# A nanobody against a molybdopterin synthase sulfur carrier subunit

The site on this target, the sulfur carrier subunit of molybdopterin synthase from Candidatus Aeolococcus gillhamiae, posed a mixed chemical problem. Exposed strand backbone and hydrophobic side chains lay among histidines and charges of both signs, all to be accommodated by one nanobody. The structures and binding effects described here came from model predictions, and experiments might show something different.

Target sequence: MTGSAPPLEIRVLLFGMLRERLHAARLCIHEPVATVSELWDVVTTGRPDVATTRGSVRCACNLEYCQWDAPLTNGDEVAFMPPVCGG

Starting nanobody: EVQLVESGGGLVQPGGSLRLSCAASGRTSGVYRGGWYRQAPGKGRELVAGIDISRGEIGYADSVKGRFTISRDNAKNTLYLQMNSLRPEDTAVYYCAFLFQREGGEIVHITVYWGQGTLVTVSS

Co-folded model of the target and the binder:
């Protein structure tokens, strides 16, 4: 029998322009996402103007910088951090 | 629980038009955002058009601006993508997504539903 993985619960922290444009500082995503990249797709759904900024955004998983293909585990906390202006 | 049914894909010549539909069935409140993605063979998934329901804001990827129009029918929970002036590079499986807000407040709880996809082929 083929089953699907259960949905993960992933906390998302949004900073700077992401917080402003997505109108949220904190999200809880309940989805069967496997990687940080897939999580970004969920977070930006409906906002292609935000989705296109991915190239300038850094991501961290549980307070450590991570790659976009980093795997996710239930209960992870992912931060998306746009560039700091002037710094 | 929500099911999404996409329709409207097919084979069309360059310069032609297609209208995709994504009908949400089931009972749910809190539709927050909707969007259309596409994925061409051997390429990554691309968000091409989106609508932010709460703000009424609509956005497009640069590759489709001026050619594609997203809209929705409030009464039917249906999302549309009108695709005009189609080109061979628009060939892809197109799928829709709805983002639902379960609860609001300090932490926004989000669930996403995806369609199964509809194939659009643009070829002479």
């Amino acid at each position: 029998m083929t089953g699907s993985a259960p949905p993960l619960e992933i906390r998302v922290l949004l900073f700077g322009m992401l917080r402003e444009r997505l109108h949220a500082a904190r999200l809880c995503i309940h989805e069967p996402v496997a990687t940080v990249s897939e999580l970004w797709d969920v977070v930006t759904t409906g906002r292609p103007d935000v989705a296109t900024t991915r190239g300038s955004v850094r991501c961290a998983c549980n307070l450590e910088y991570c790659q976009w293909d980093a795997p996710l585990t239930n209960g992870d906390e992912v931060a998306f951090m746009p560039p700091v202006c002037g710094g | 629980e929500v099911q999404l049914v996409e329709s409207g894909g097919g084979l069309v010549q360059p310069g032609g038009s297609l209208r995709l539909s994504c009908a949400a069935s089931g009972r749910t409140s809190g539709v927050y955002r909707g969007g259309w993605y596409r994925q061409a063979p051997g390429k990554g998934r691309e968000l091409v058009a989106g609508i932010d329901i709460s703000r009424g804001e609509i956005g497009y990827a640069d590759s489709v601006k001026g050619r594609f129009t997203i809209s929705r029918d409030n009464a039917k929970n249906t999302l549309y993508l009108q695709m005009n002036s189609l080109r061979p590079e628009d060939t892809a499986v197109y799928y829709c997504a709805f983002l639902f807000q379960r609860e609001g407040g300090e932490i926004v709880h989000i669930t996403v539903y995806w369609g199964q996809g509809t194939l659009v082929t643009v070829s002479s």

Numbering ran sequentially along each chain, without an antibody scheme. Every mutation was in the nanobody, and each variant was built on and compared with the parent sequence, the best design up to that point.

## 1. p.Gly59Asp

Gly59, in CDR2, only grazed target Pro48. With aspartate there, predicted affinity fell. Asp59 packed against target Pro48 and Asp49, and nanobody Arg33 lost its hydrogen bond to the backbone of target Leu22. Repulsion between the two aspartates probably outweighed the added packing.

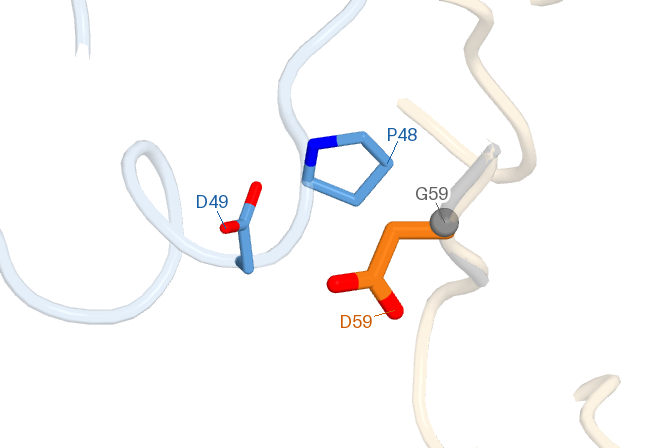
p.Gly59Asp beside target Pro48 and Asp49, with the old side chain gray, the new one orange and target residues blue. Throughout, dashed lines are the polar contacts of just the one model drawn; only those that persist from model to model count as bonds in the text.

## 2. p.Gly59Asp + p.Val108Leu

The same change near target Pro48 was paired with one at CDR3 Val108, which formed backbone hydrogen bonds with target Arg26 and Cys28 and packed on Leu27. Predicted affinity dropped sharply, and no reliable binding pose emerged. The loss exceeded that with Asp59 alone, suggesting that leucine fitted poorly where valine had suited the strand pairing.

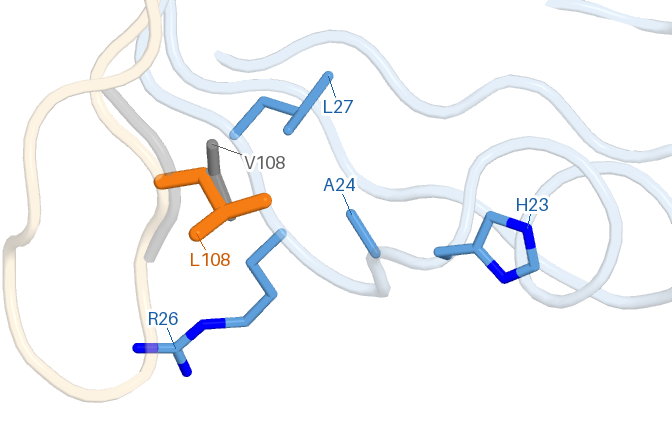
p.Val108Leu with target His23, Ala24, Arg26 and Leu27.

## 3. p.Gly50Tyr + p.Gly59Ala

Both CDR2 glycines lay lightly against target Pro48, and Gly50 also brushed Gly46. The variant was predicted to bind much more weakly and could not be placed with confidence. There may have been too little room for side chains against this loop, though neither mutation was tested alone.

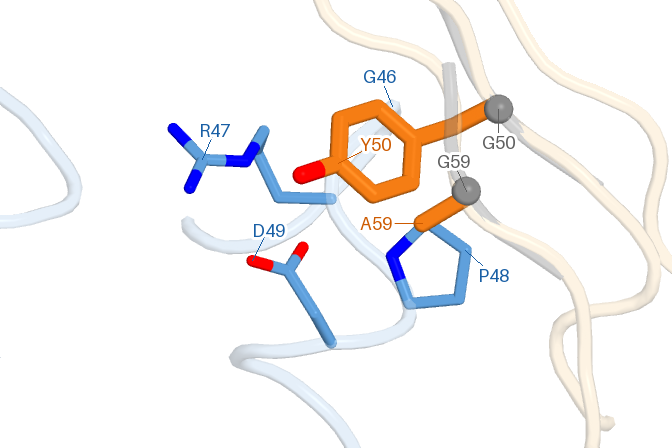
p.Gly50Tyr + p.Gly59Ala, laid onto the parent's pose, with target Gly46, Arg47, Pro48 and Asp49.

## 4. p.Ile110Leu + p.Val112Leu

In CDR3, Ile110 packed on target Leu27 and Ile29 and paired its backbone with Cys28 and His30. Val112 made a backbone hydrogen bond to target Glu31 and packed on Glu31 and Val42. Predicted affinity rose, and this variant became the parent sequence. Both leucines kept those contacts, and Leu112 also reached target Thr45. Better hydrophobic filling was a plausible cause, but the mutations were not separated and contacts shifted elsewhere too, including a new hydrogen bond from nanobody Glu57 to target His23.

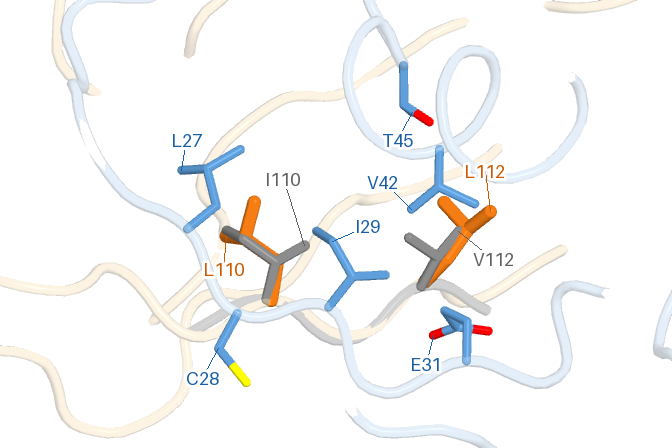
p.Ile110Leu + p.Val112Leu with target Leu27, Cys28, Ile29, Glu31, Val42 and Thr45.

## 5. p.Arg55Asn + p.Leu112Phe

CDR2 Arg55 hydrogen-bonded to and packed on target His23, while Leu112 lay against target Glu31, Val42 and Thr45. Predicted affinity was essentially unchanged, so the parent sequence stayed. Asn55 made only glancing contact, Phe112 kept the packing without the backbone bond to Glu31, and nanobody Glu57 lost its bond to His23. A new salt bridge from nanobody Asp52 to target Arg47 may have offset these losses.

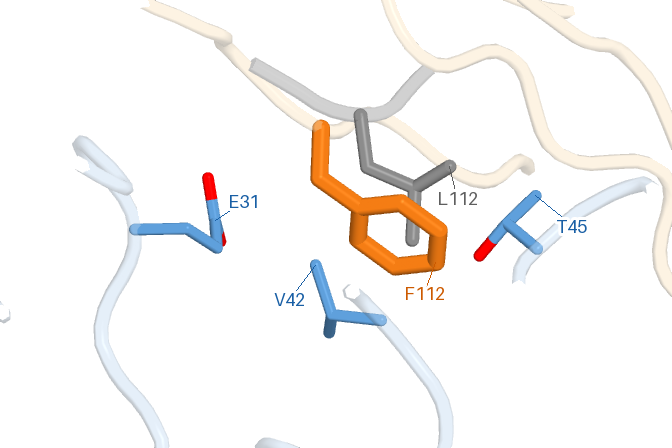
p.Leu112Phe with target Glu31, Val42 and Thr45.

## 6. p.Ile51Leu

CDR2 Ile51 met target Gly46 through a hydrogen bond between backbones. The variant was predicted to bind about as tightly as the parent sequence and was not kept. Leu51 preserved the bond, as expected of a similar residue at a main-chain contact.

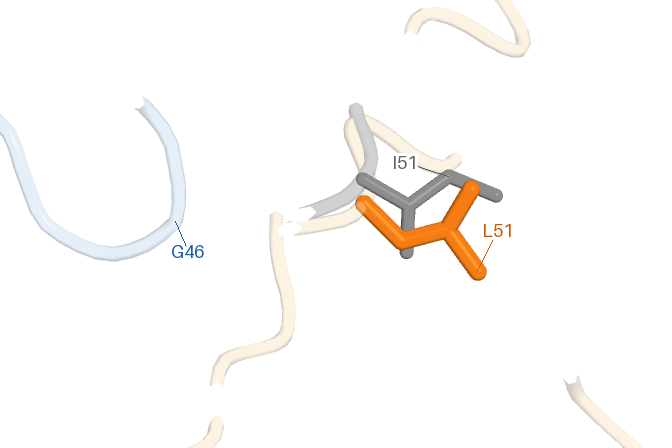
p.Ile51Leu beside target Gly46.

## 7. p.Glu106Asp

Glu106, in CDR3, formed a salt bridge with target Arg26. Shortening it left predicted affinity level, and glutamate was retained. Asp106 made the same bridge, so charge seemed to matter more than reach.

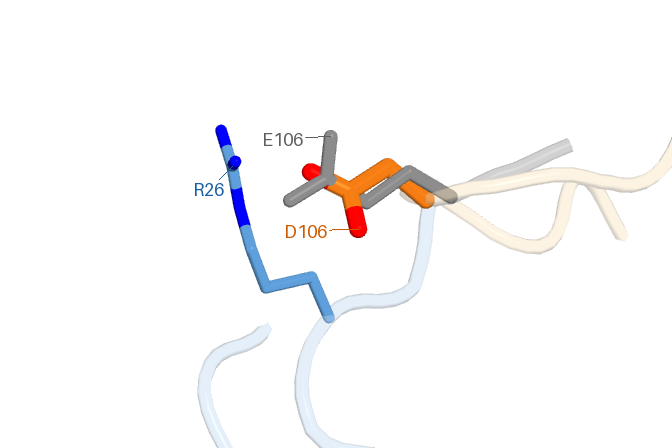
p.Glu106Asp beside target Arg26.

## 8. p.Asp52Glu + p.Thr111Tyr

CDR2 Asp52 had only marginal contact with target His23 and Arg47, as did CDR3 Thr111 with target His30 and Glu31. This pair was predicted to bind more tightly and became the parent sequence. Glu52 formed a salt bridge with Arg47, while Tyr111 packed on and hydrogen-bonded to His30. Nanobody Arg102 lost its contacts with His30, and Ile51 its bond to target Gly46. The longer side chains probably closed gaps, although their separate contributions were unknown.

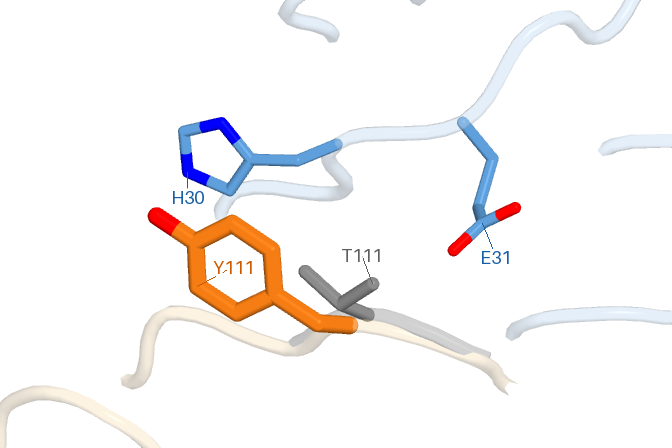
p.Thr111Tyr with target His30 and Glu31.

## 9. p.Val108Tyr + p.Tyr111Trp

Val108 packed on target Leu27 within the strand pairing, and Tyr111 engaged target His30. Predicted affinity was far lower. Tyr108 kept the backbone bonds but packed on target Ala24 in place of Leu27, and Trp111 touched His30 without a hydrogen bond. Either change could have been costly, though the result agreed with variant 2 in suggesting that position 108 preferred a compact residue.

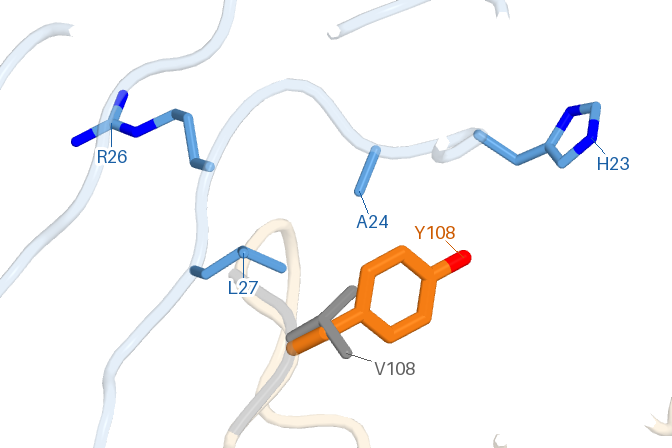
p.Val108Tyr with target His23, Ala24, Arg26 and Leu27.

## 10. p.Ile51Ser + p.Tyr111Phe

Ile51 now only skimmed target Gly46, while Tyr111 made both packing and polar contact with target His30. A large fall in predicted affinity followed. Ser51 stayed marginal, and Phe111 kept the packing but had no hydroxyl for the hydrogen bond. That loss may have mattered, or serine may have weakened the nanobody's own core, where this position usually points.

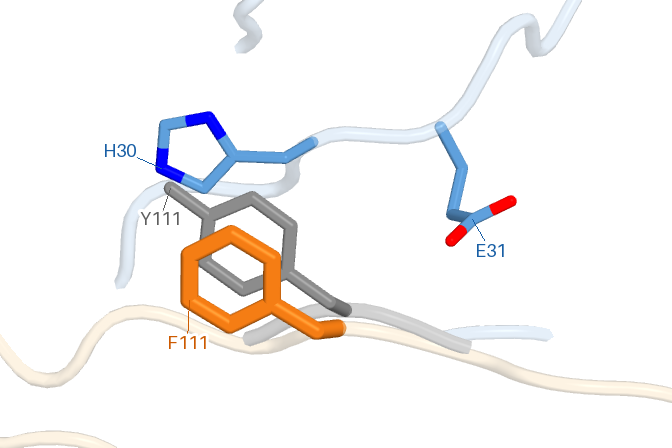
p.Tyr111Phe with target His30 and Glu31.

## 11. p.Glu52Trp + p.Glu57Trp

Both CDR2 glutamates formed salt bridges with target Arg47, and Glu57 also hydrogen-bonded to target His23. The double tryptophan was predicted to bind far more weakly, with no dependable model of the complex. Removing both of Arg47's acidic partners while adding two bulky rings was the likely cause.

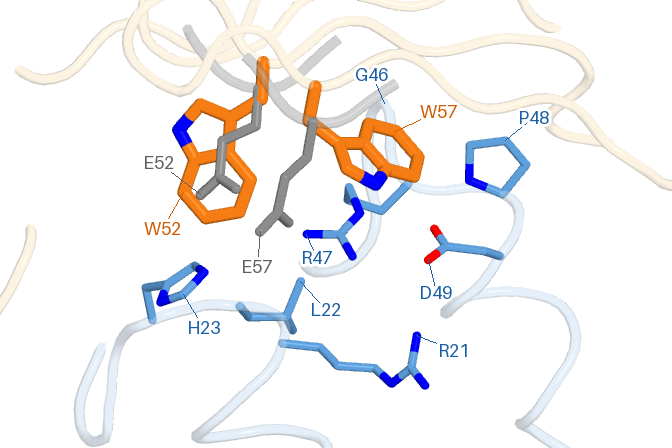
p.Glu52Trp + p.Glu57Trp with target Arg21, Leu22, His23 and the Gly46–Asp49 stretch.

## 12. p.Gly34Lys + p.Leu112Phe

CDR1 Gly34 just reached target Gly46, and Leu112 packed on target Glu31, Val42 and Thr45. Predicted affinity fell steeply. Lys34 found no stable partner, Phe112 lost Thr45 and the backbone bond to Glu31, and several other nanobody residues shifted toward Thr45. Since Phe112 had been tolerated in variant 5, suspicion fell on the long, charged lysine, but the backgrounds differed.

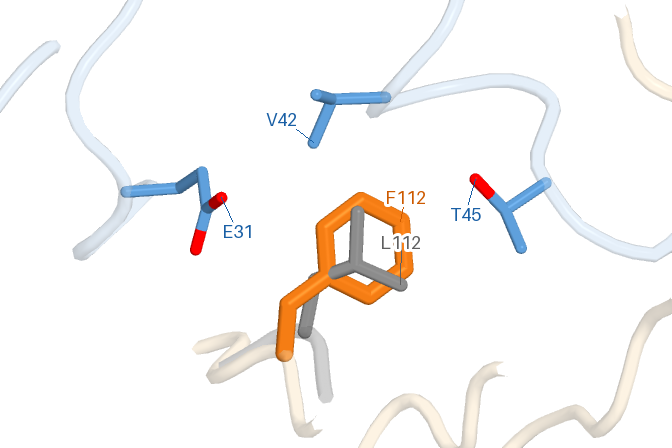
p.Leu112Phe with target Glu31, Val42 and Thr45.

## 13. p.Glu57Lys + p.Leu112Asp

Glu57 linked target His23 and Arg47, and Leu112 covered the patch around target Glu31 and Val42. Predicted affinity was much lower, and the binding geometry was left uncertain. Each mutation probably introduced repulsion, Lys57 with Arg47 and Asp112 with Glu31, and the aspartate also removed hydrophobic surface.

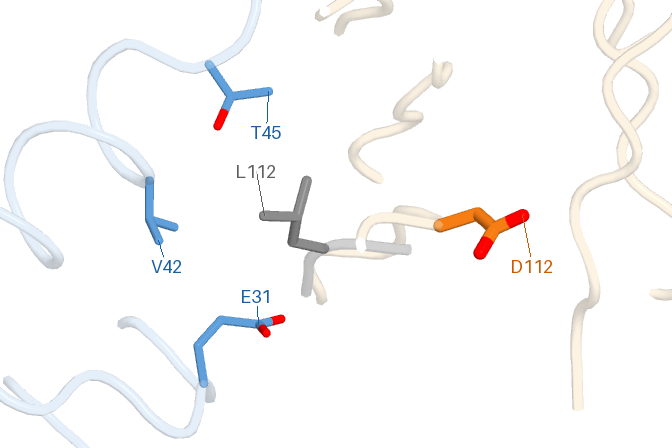
p.Leu112Asp, laid onto the parent's pose, with target Glu31, Val42 and Thr45.

## 14. p.Gly59Arg + p.Tyr111Gly

Gly59 sat at the edge of target Pro48, and Tyr111 rested on target His30. Together the mutations lowered predicted affinity greatly. Arg59 packed on Pro48 and formed a salt bridge with target Asp49, but came close to the like-charged Arg47. Gly111 kept almost no contact with His30. The new bridge apparently could not make up for the repulsion, the missing ring or both.

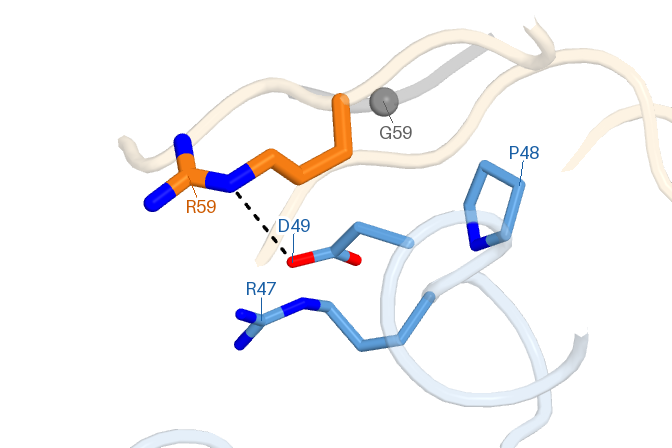
p.Gly59Arg with target Arg47, Pro48 and Asp49.

## 15. p.Arg33Asn

CDR1 Arg33 hydrogen-bonded to the backbone of target Val43 and Thr45 and packed on target Arg47. With asparagine, predicted affinity was higher, and the variant became the parent sequence. Asn33 kept the Thr45 bond and the Arg47 packing. Nanobody Ile51 regained its bond to target Gly46, and Glu52 packed on Arg47. A smaller, neutral residue beside that arginine probably relieved repulsion and let CDR2 settle closer.

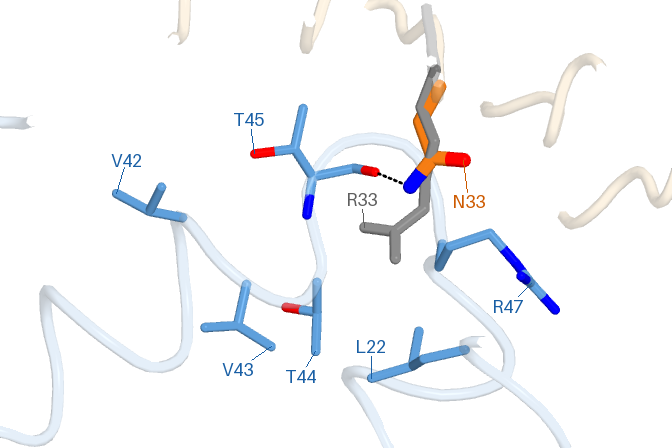
p.Arg33Asn with target Leu22, the Val42–Thr45 stretch and Arg47.

## 16. p.Arg55Ile

Arg55 packed on target His23. Isoleucine here was predicted to bind much more weakly. It scarcely reached His23, and nanobody Glu57 lost its hydrogen bond to that histidine. Similar losses had been tolerated with Asn55 in variant 5, so the contacts alone did not explain the drop; a branched, nonpolar residue may have suited this loop poorly.

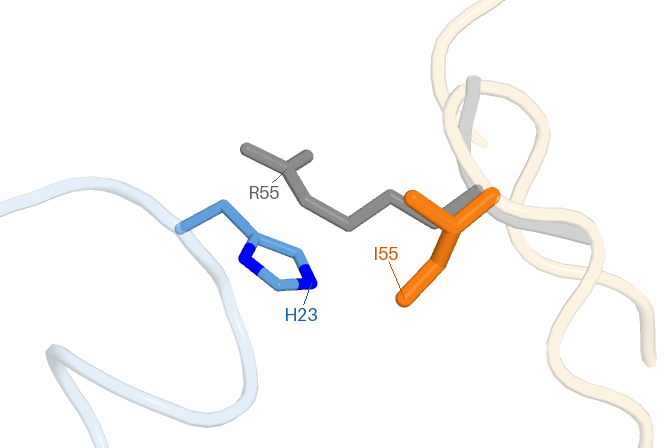
p.Arg55Ile beside target His23.

## 17. p.Ile107Val

CDR3 Ile107 packed along target Arg26, Leu27 and Cys28. Predicted affinity held steady, and the parent sequence was kept. Val107 touched the same residues, suggesting that isoleucine's extra carbon added little.

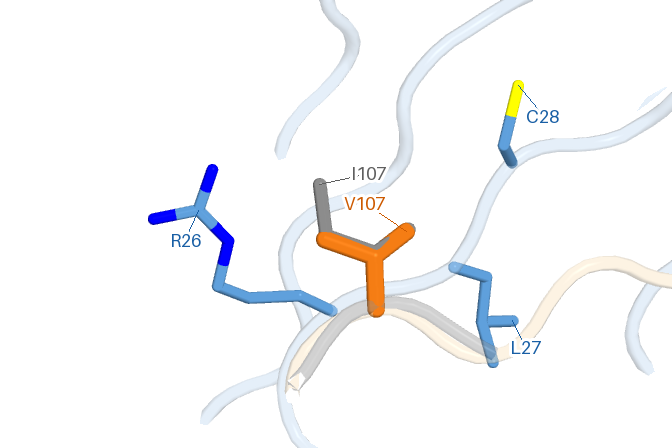
p.Ile107Val with target Arg26, Leu27 and Cys28.

## 18. p.Gly59Asp

Gly59, still in slight contact with target Pro48, was changed to aspartate in the current parent sequence. Predicted affinity was lower. Asp59 gained a salt bridge with target Arg47 but again sat near target Asp49, and nanobody Tyr32 and Ile51 lost their bonds to target Leu22 and Gly46. Between these opposite target charges, either sign of side chain seemed to meet a repulsive neighbor.

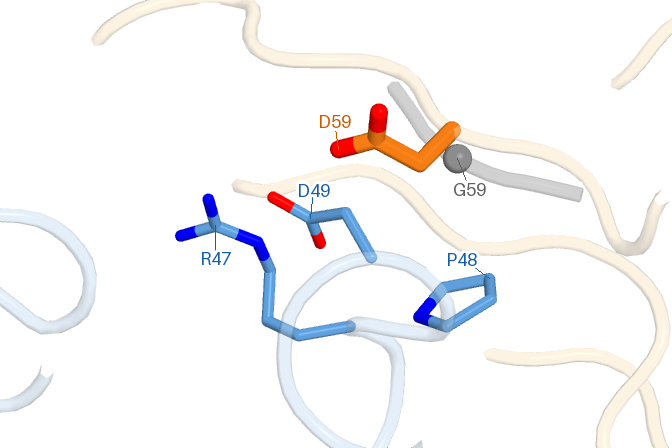
p.Gly59Asp with target Arg47, Pro48 and Asp49.

## 19. p.Gly59Asp + p.Gly104Asp

Gly59 bordered target Pro48, whereas CDR3 Gly104 had no persistent target contact. The variant was predicted to bind more weakly. Asp59 again approached target Asp49, and Asp104 found no partner. Nanobody Ile107 lost some packing, and Tyr111 its bond to target His30. The outcome resembled that of Asp59 alone, so Asp104 appeared to offer no compensation.

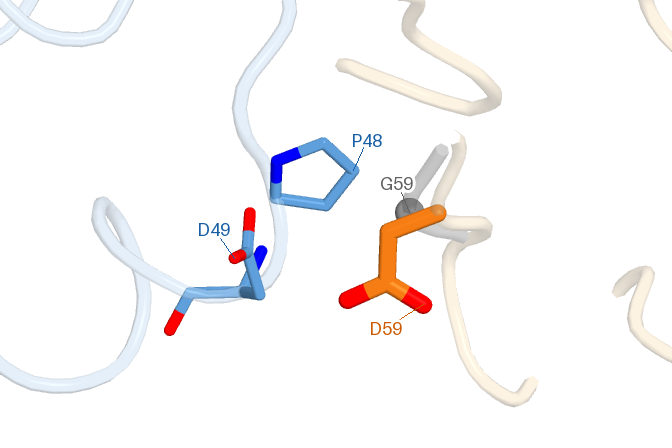
p.Gly59Asp with target Pro48 and Asp49.

## The best design

Variant 15 was the best overall, carrying p.Arg33Asn + p.Asp52Glu + p.Ile110Leu + p.Thr111Tyr + p.Val112Leu. Its predicted affinity was far higher than that of the starting nanobody, and its interface was modelled with confidence.

Final sequence: EVQLVESGGGLVQPGGSLRLSCAASGRTSGVYNGGWYRQAPGKGRELVAGIEISRGEIGYADSVKGRFTISRDNAKNTLYLQMNSLRPEDTAVYYCAFLFQREGGEIVHLYLYWGQGTLVTVSS

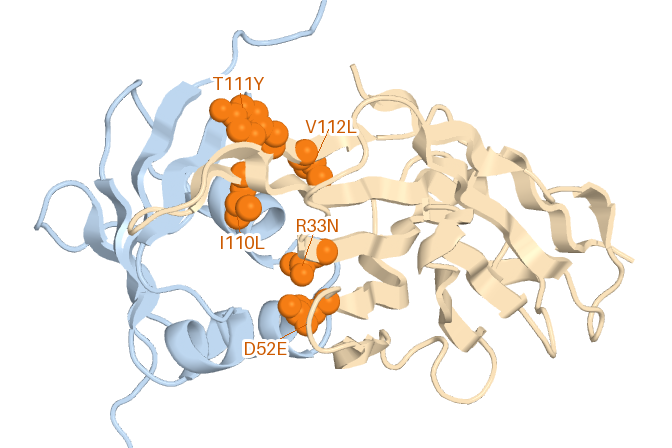
The final complex, with the target pale blue, the nanobody pale orange and side chains that differ from the start as orange spheres.

## What the target wanted from a binder

The predictions favored a CDR3 strand paired, through nanobody positions 108 and 110, with the backbone of target Arg26, Cys28 and His30. Along it, they favored an acid at 106 for target Arg26, isoleucine or valine at 107, compact valine at 108, and leucines at 110 and 112 over target Leu27, Ile29, Val42 and Thr45. Tyrosine at 111 offered target His30 both a ring and a hydrogen bond.

Around target His23 and Arg47, the predictions favored nanobody glutamates at 52 and 57, neutral asparagine at 33 and arginine at 55, where asparagine seemed tolerable but isoleucine did not.

The changes to avoid were added positive charge near target Arg47, acids near target Asp49 or Glu31, larger residues at nanobody position 108, and replacement of nanobody glycines 34, 50 and 59 facing the target's Gly46–Pro48 loop. Apart from Asp59, these warnings rested largely on paired mutations and were correspondingly less certain.